# Point mutants of a minibinder against lactoylglutathione lyase

The target was lactoylglutathione lyase from Bacteroidaceae.

Target sequence: MLNEILFHHVGYVVADIRLSAAQFAQLGYVAGEILYDEGLQVELCYLTKEGAPLVELVHQLQSGSLEASLLHANGVMPYHLAYEALGFDKACEELLAQGYERLFAPVQVGALQGIRICYFHHPDAGYIELIEKR

Starting binder sequence: MEEAKELFKKMKDTEDPKKFVKYAKKFIKVMENEDLKNLSEEERKKIREALENLKKLVGSDESESKIRQSFLLSPHMWFLYELFKRL

Predicted starting complex, target first:
């Protein structure tokens, strides 16, 4: 039972962060700054709206990525859900026990002060990101 | 291709950055000698791009922890994961 996870964000693949943010603004979202990671060649933008889940816009600049492939096949779309997990290792074990495939062993993210993340996939749930909550 | 798949699994499943880099260097060498004739041109291009990215990372001045983070969170990791699951 995964009782101690908290919804964090819906991830969206987008072709142009500014154009997508403008459309979400029509729905009442406020865009944060566009964040660029040169090593990953990705632009990110978090959208907030009181009472609504956080939206993460993802524009991957590199061809051949999952993001680029999804965008090419489907257009702009949500593609993953992310959850913070207080019991991170236990939450990972529970997803594995339920048949999720783990994409890689947990990675400490320096920009998040060493917080670990891990991605999972299940054919009936799609892509799930777990974020360590300390 | 079996050796490449085994090395890729070791890379993705270790939390030890030193082991990650060790396996990554071996993975690069094995993949550069792999016969890719049964893959599409698009797949061969994406493999080359992934290997170029990984070679740049392991040859950089970055810490082993940063190298591991950069590759595992990259789109190339995702492509290789899906590729090897199919192969």
């Amino acid at each position: 039972m995964l009782n101690e996870i908290l919804f964090h964000h819906v991830g969206y693949v987008v072709a142009d962060i500014r154009l997508s943010a403008a459309q979400f603004a029509q729905l009442g979202y406020v865009a944060g700054e566009i964040l660029y990671d040169e090593g990953l060649q990705v632009e990110l933008c978090y959208l907030t709206k009181e009472g609504a889940p956080l939206v993460e816009l993802v524009h991957q600049l590199q061809s051949g990525s999952l993001e680029a492939s999804l965008l090419h096949a489907n257009g702009v779309m949500p593609y993953h859900l992310a959850y913070e997990a207080l019991g991170f290792d236990k939450a990972c074990e529970e997803l594995l026990a339920q048949g999720y495939e783990r994409l890689f062993a947990p990675v400490q993210v320096g920009a998040l002060q060493g917080i670990r993340i891990c991605y999972f996939h299940h054919p009936d749930a799609g892509y799930i990101e777990l974020i360590e909550k300390r | 291709m079996e050796e490449a798949k085994e090395l890729f699994k070791k890379m993705k499943d270790t939390e030890d950055p030193k082991k990650f880099v060790k396996y990554a260097k071996k993975f690069i060498k094995v993949m550069e000698n792999e016969d890719l004739k049964n893959l599409s041109e698009e797949e061969r291009k994406k493999i080359r791009e992934a290997l170029e990215n990984l070679k740049k990372l392991v040859g950089s001045d970055e810490s082993e922890s940063k190298i591991r983070q950069s590759f595992l969170l990259s789109p190339h990791m995702w492509f290789l994961y899906e590729l090897f699951k199919r192969l």

Every structure and binding outcome described here was predicted by computation, and none was measured.

## Arg68Gln

Arg68, in binder helix 4, hydrogen-bonded to the backbone of target Ala105 and Pro106. Its replacement with glutamine was predicted to impair binding, and the starting design remained the parent sequence. The mutant could not be placed reliably on the target, possibly because the shorter, neutral side chain was a poorer partner for backbone carbonyls.

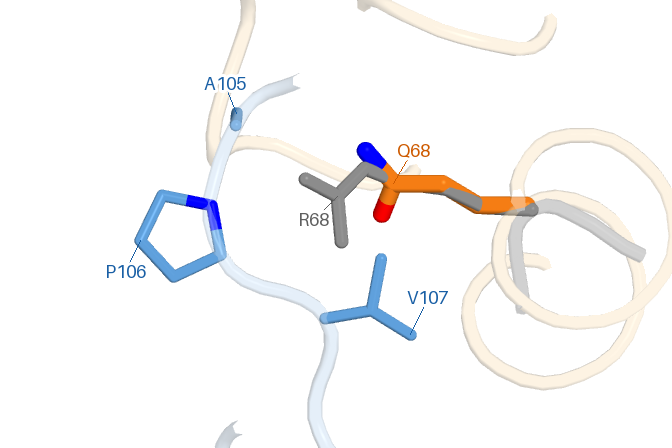
Arg68Gln near target Ala105, Pro106 and Val107, with the old side chain in gray, the new one in orange and target residues in blue. These views use one predicted model apiece and draw its polar contacts as dashes; a bond that most other predictions lack is treated as absent in the text.

## Glu15Asp

Glu15, in a binder loop, rested against target Pro106. Shortening it to aspartate was predicted to be harmless but brought no gain, so glutamate stayed. Asp15 only grazed target Ala105, and binder Gln69 lost its hydrogen bond to target Gly110. Neither original contact appeared essential in this parent sequence.

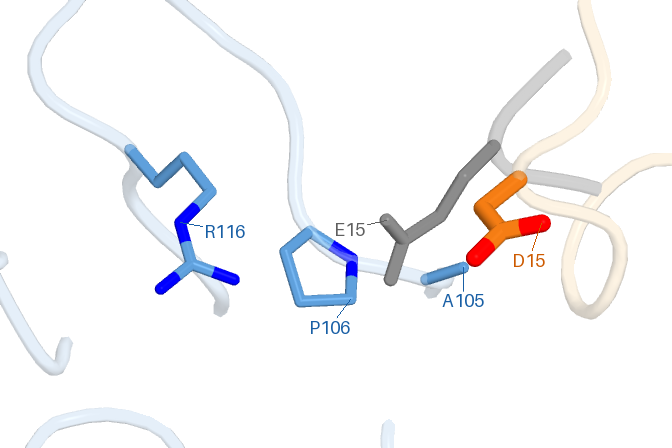
Glu15Asp with target Ala105, Pro106 and Arg116.

## Ser70Pro

Ser70, in binder helix 4, made marginal contact with target Leu40. The proline mutant scored far below the parent sequence and was discarded. No dependable binding arrangement emerged. Proline lacks a backbone amide hydrogen and may have distorted a helix that carried several interface residues.

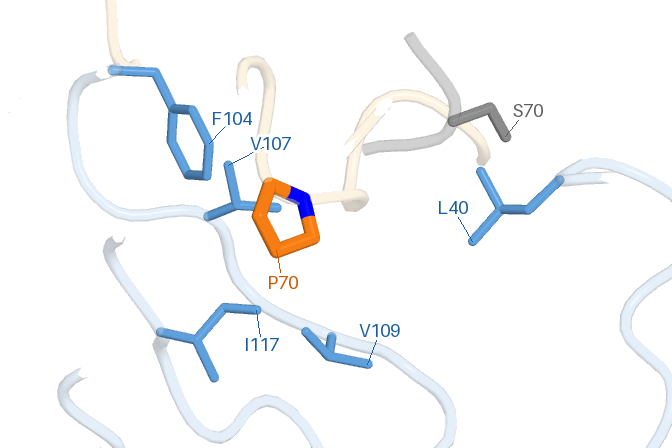
Ser70Pro, overlaid on the pose of the parent sequence, with target Leu40, Phe104, Val107, Val109 and Ile117.

## Phe79His

Phe79, in binder helix 5, brushed target Gly64. With histidine in its place, predicted affinity was lower, and the mutation was rejected. The position of the binder became uncertain. So faint an original contact did not explain this, although the smaller, more polar ring may have supported the binder's own fold less well.

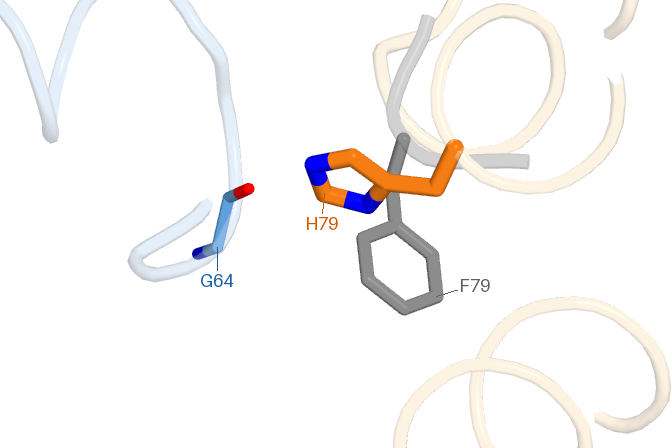
Phe79His beside target Gly64.

## Phe79Tyr

The same phenylalanine, at the fringe of target Gly64, was next changed to tyrosine. This mutant scored level with the parent sequence and was not adopted. Tyr79 kept the light contact, while the bond from binder Gln69 to target Gly110 disappeared. Compared with histidine, tyrosine probably preserved more of the bulk and hydrophobic surface of phenylalanine.

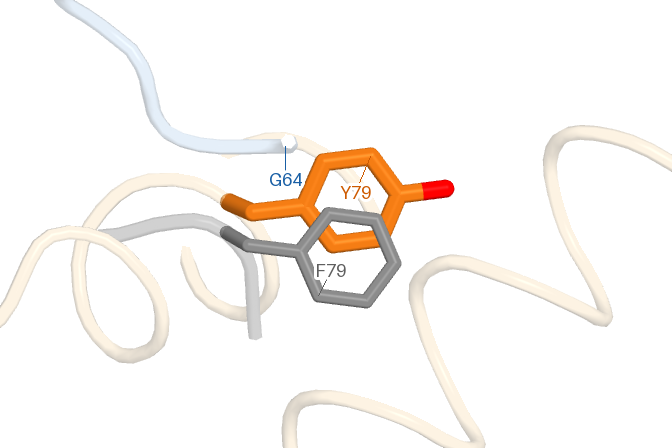
Phe79Tyr beside target Gly64.

## Lys12Ile

Lys12, in binder helix 1, lay against target Phe104 and shared a backbone-to-backbone hydrogen bond with target Ala105. Isoleucine left predicted affinity essentially unchanged, and lysine was retained. Ile12 made both contacts, suggesting that neither needed a positive charge. Elsewhere, binder Glu15 gained a salt bridge to target Arg116, and binder Lys46 lost contact with target Gly64.

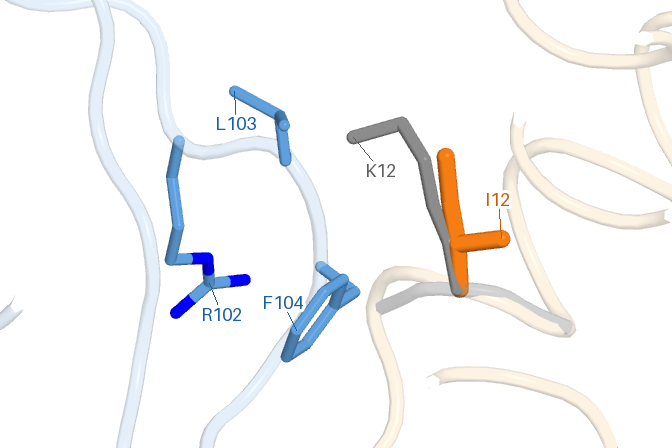
Lys12Ile with target Arg102, Leu103 and Phe104.

## Met77Asn

Met77, in binder helix 5, pressed against target Phe104. Mutation to asparagine was predicted to be harmful and was not kept. The model gave no trustworthy placement for this mutant. A short, polar amide was probably ill suited to covering the exposed aromatic ring.

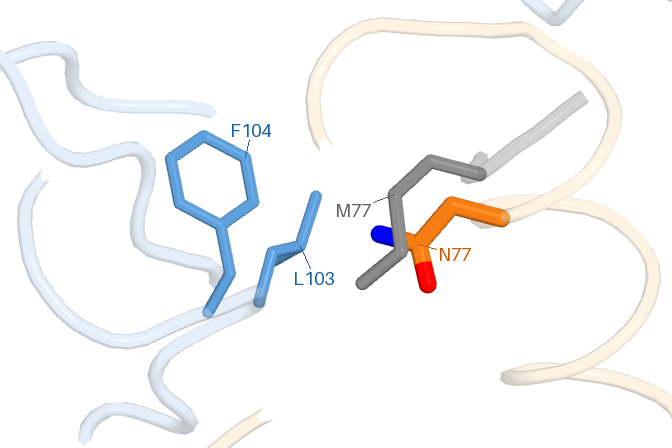
Met77Asn with target Leu103 and Phe104.

## Gln69Glu

Gln69, in binder helix 4, contacted target Val107 and hydrogen-bonded to the backbone of target Gly110. Glutamate was predicted to stabilize the complex greatly, and this mutant became the parent sequence. Glu69 kept both interactions and also reached target Val109, while binder Glu15 formed a salt bridge with target Arg116. A carboxylate may have accepted the backbone hydrogen bond more strongly than an amide of the same length.

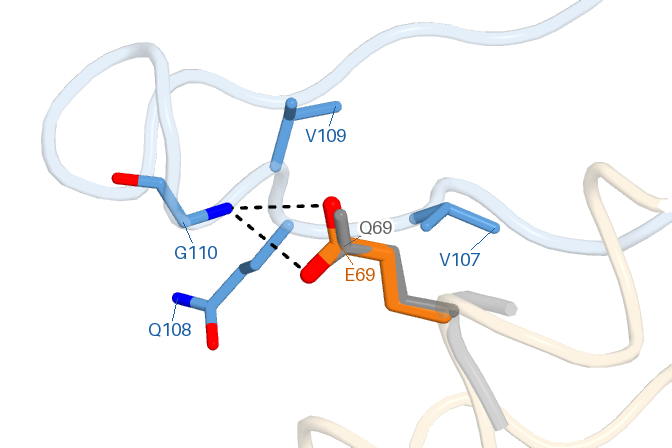
Gln69Glu with target Val107, Gln108, Val109 and Gly110.

## Met77Tyr

In the Glu69 background, binder Met77, which lay against target Phe104, was changed to tyrosine. The mutation was predicted to improve binding and was carried forward. Tyr77 still covered Phe104 and added a hydrogen bond to the backbone of target Leu103, while binder Lys12 shifted from Phe104 to Leu103. Unlike asparagine, tyrosine offered both a broad nonpolar face and a far-reaching polar group, which likely accounted for the gain.

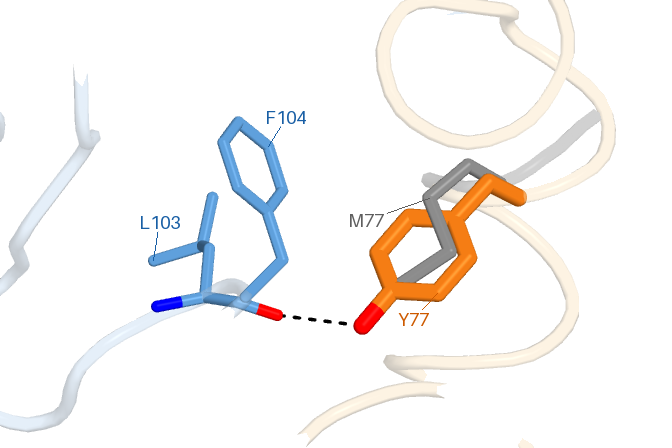
Met77Tyr with target Leu103 and Phe104.

## Ser74Arg

Ser74, in the loop between binder helices 4 and 5, lightly contacted target Leu40. The arginine mutant scored below the parent sequence and was dropped. Arg74 skimmed target Gly39, Leu40, Gln41 and Gln62 without engaging any firmly, although binder Leu73 gained contact with target Val107. The long, charged side chain may have been costly to accommodate without a good partner.

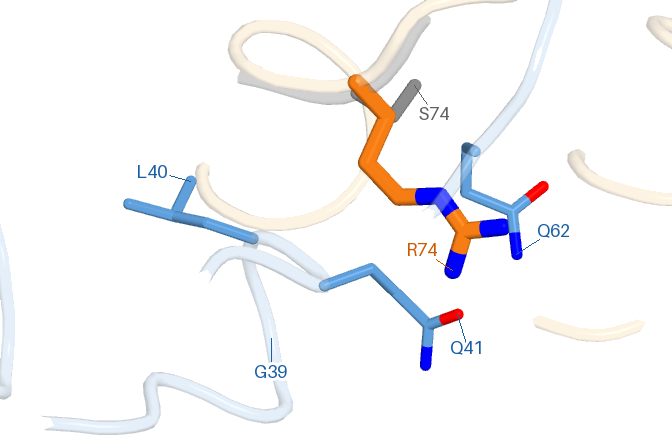
Ser74Arg with target Gly39, Leu40, Gln41 and Gln62.

## Glu69Asp

Binder Glu69 lay along target Val107 and Val109 and bonded to the Gly110 backbone. Predicted affinity was much lower with aspartate, so glutamate stayed. Asp69 retained only the Val107 contact. Binder Leu73 traded target Ile117 for Val107, and binder Lys12 returned to target Phe104. The charge was unchanged, which suggested that losing one methylene had left the carboxylate too short to reach Gly110.

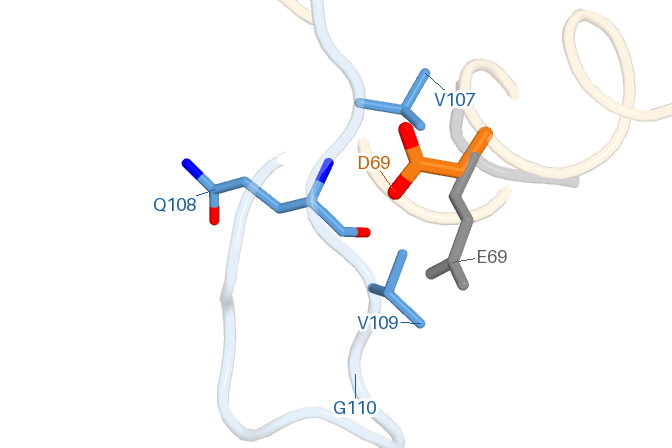
Glu69Asp with target Val107, Gln108, Val109 and Gly110.

## Glu15Asn

Binder Glu15 now both contacted target Pro106 and paired with target Arg116. Asparagine was predicted to destabilize the complex severely and was rejected. Asn15 formed no salt bridge and merely brushed target Ala105 and Pro106, and binder Arg68 lost a contact with target Val107. Because the similarly sized aspartate had been tolerated, loss of charge was the likely cause, though that earlier parent sequence had lacked the salt bridge.

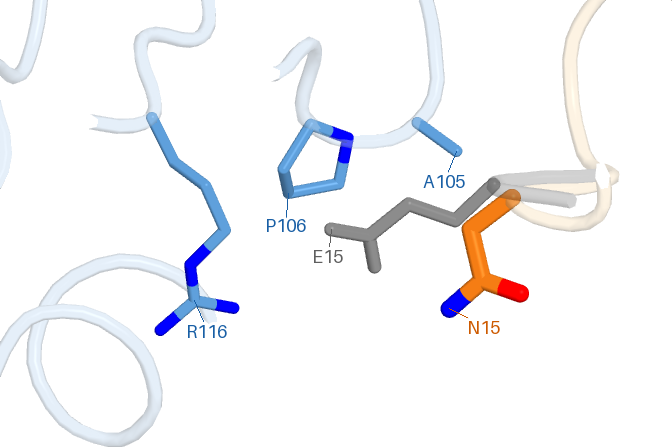
Glu15Asn with target Ala105, Pro106 and Arg116.

## Pro75Ala

Pro75, at the start of binder helix 5, sat against target Gln60, Gln62 and Ser65. Alanine was predicted to be helpful and entered the parent sequence. Ala75 touched Gln62 and Ser65 but no longer Gln60, so the contacts did not explain the gain. Removing the rigid ring may have let the helix settle more comfortably.

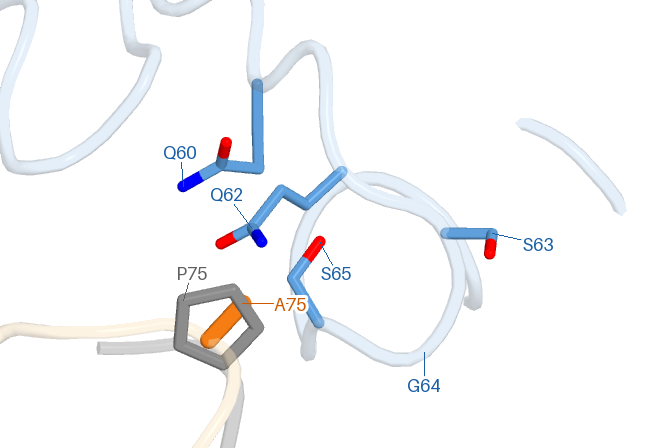
Pro75Ala with target Gln60, Gln62, Ser63, Gly64 and Ser65.

## His76Thr

His76, in binder helix 5, had initially hydrogen-bonded to target Gln62 but by this stage only grazed it. The threonine mutant scored about the same as the parent sequence, which was left unchanged. Thr76 had no persistent target contact, and binder Lys12 regained target Phe104. The histidine had apparently been contributing little.

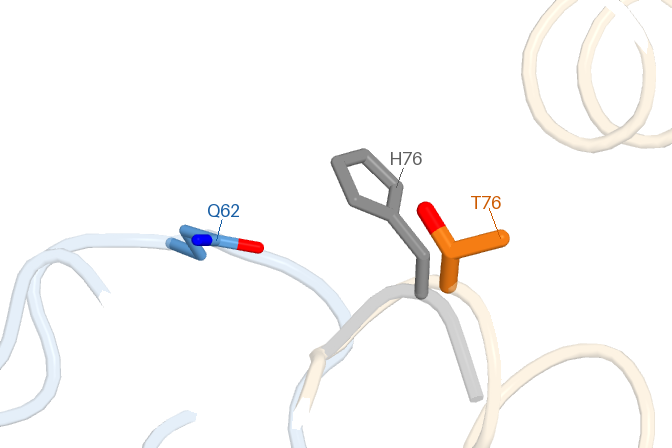
His76Thr near target Gln62.

## Tyr81Val

Tyr81, in binder helix 5, lay against target Glu101 and Leu103 and hydrogen-bonded to Glu101. Valine was predicted to impair binding and was not retained. Val81 made only faint contact with Glu101, presumably because it lacked both the hydroxyl group and the reach of the ring.

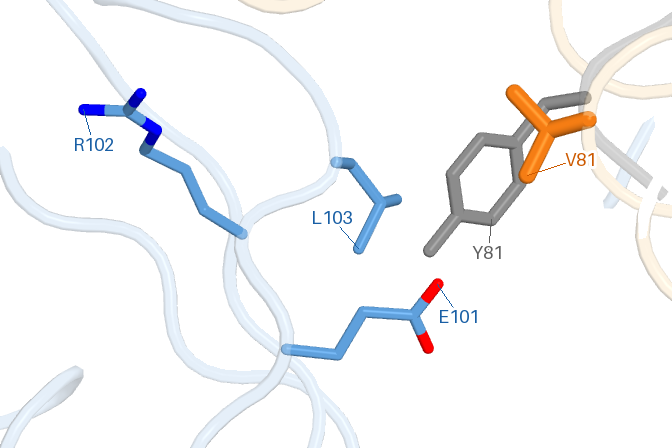
Tyr81Val with target Glu101, Arg102 and Leu103.

## Arg68Glu

Binder Arg68 bonded to the backbone of target Ala105 and Pro106 and rested on target Val107. Reversing its charge with glutamate lowered predicted affinity, and arginine was kept. Glu68 held no lasting contact with the target. Binder Tyr81 also stopped resting against target Glu101, and binder Lys12 moved from target Leu103 to Phe104. Together with the glutamine result, this pointed to a need for a long hydrogen-bond donor.

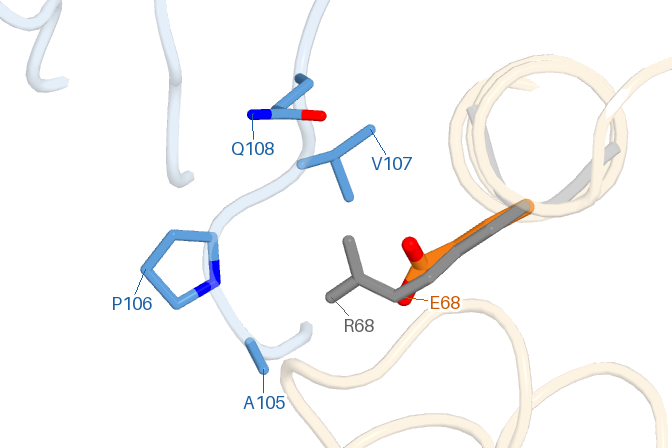
Arg68Glu with target Ala105, Pro106, Val107 and Gln108.

## Final design

The best design combined Gln69Glu, Met77Tyr and Pro75Ala. It scored far above the starting design, and its interface was predicted with confidence.

Final binder sequence: MEEAKELFKKMKDTEDPKKFVKYAKKFIKVMENEDLKNLSEEERKKIREALENLKKLVGSDESESKIRESFLLSAHYWFLYELFKRL

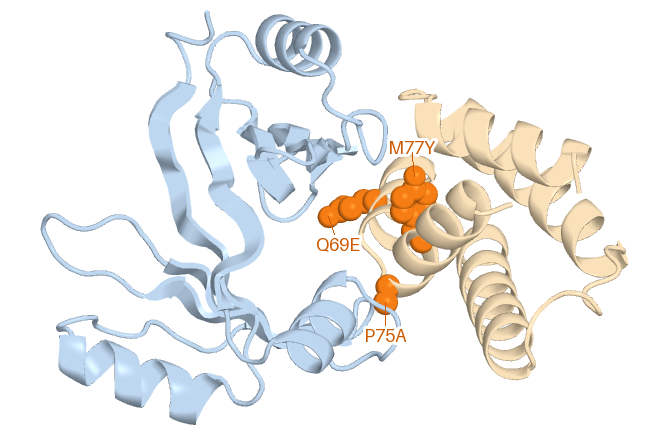
The final complex, with the target in pale blue, the binder in pale orange and the side chains that differ from the start as orange spheres.

## What the predictions favored

The modelled interface centered on target residues 101 to 110, which offered hydrophobic side chains and accessible backbone groups. On the binder, the predictions favored arginine at 68 for the Ala105 and Pro106 backbone, and a full-length glutamate at 69 for Val109 and Gly110. They also favored tyrosines at 77 and 81, which combined nonpolar contact with hydrogen bonds to target Leu103 and Glu101, respectively. An acidic residue suited binder position 15, near target Arg116, and alanine was preferred to proline at 75.

Binder Leu72, Leu73 and Trp78 covered a hydrophobic surface that included target Leu40, Leu66, Leu103, Phe104, Val107 and Tyr127, and binder Lys85 paired with target Glu101. These binder residues were never mutated, so their importance was inferred from contacts alone.

Binder positions 12 and 76 each tolerated a substitution, and 79 accepted tyrosine but not histidine. The predictions argued against shorter side chains at 68, 69, 77 and 81, loss of charge at 15, proline within helix 4 and arginine at 74.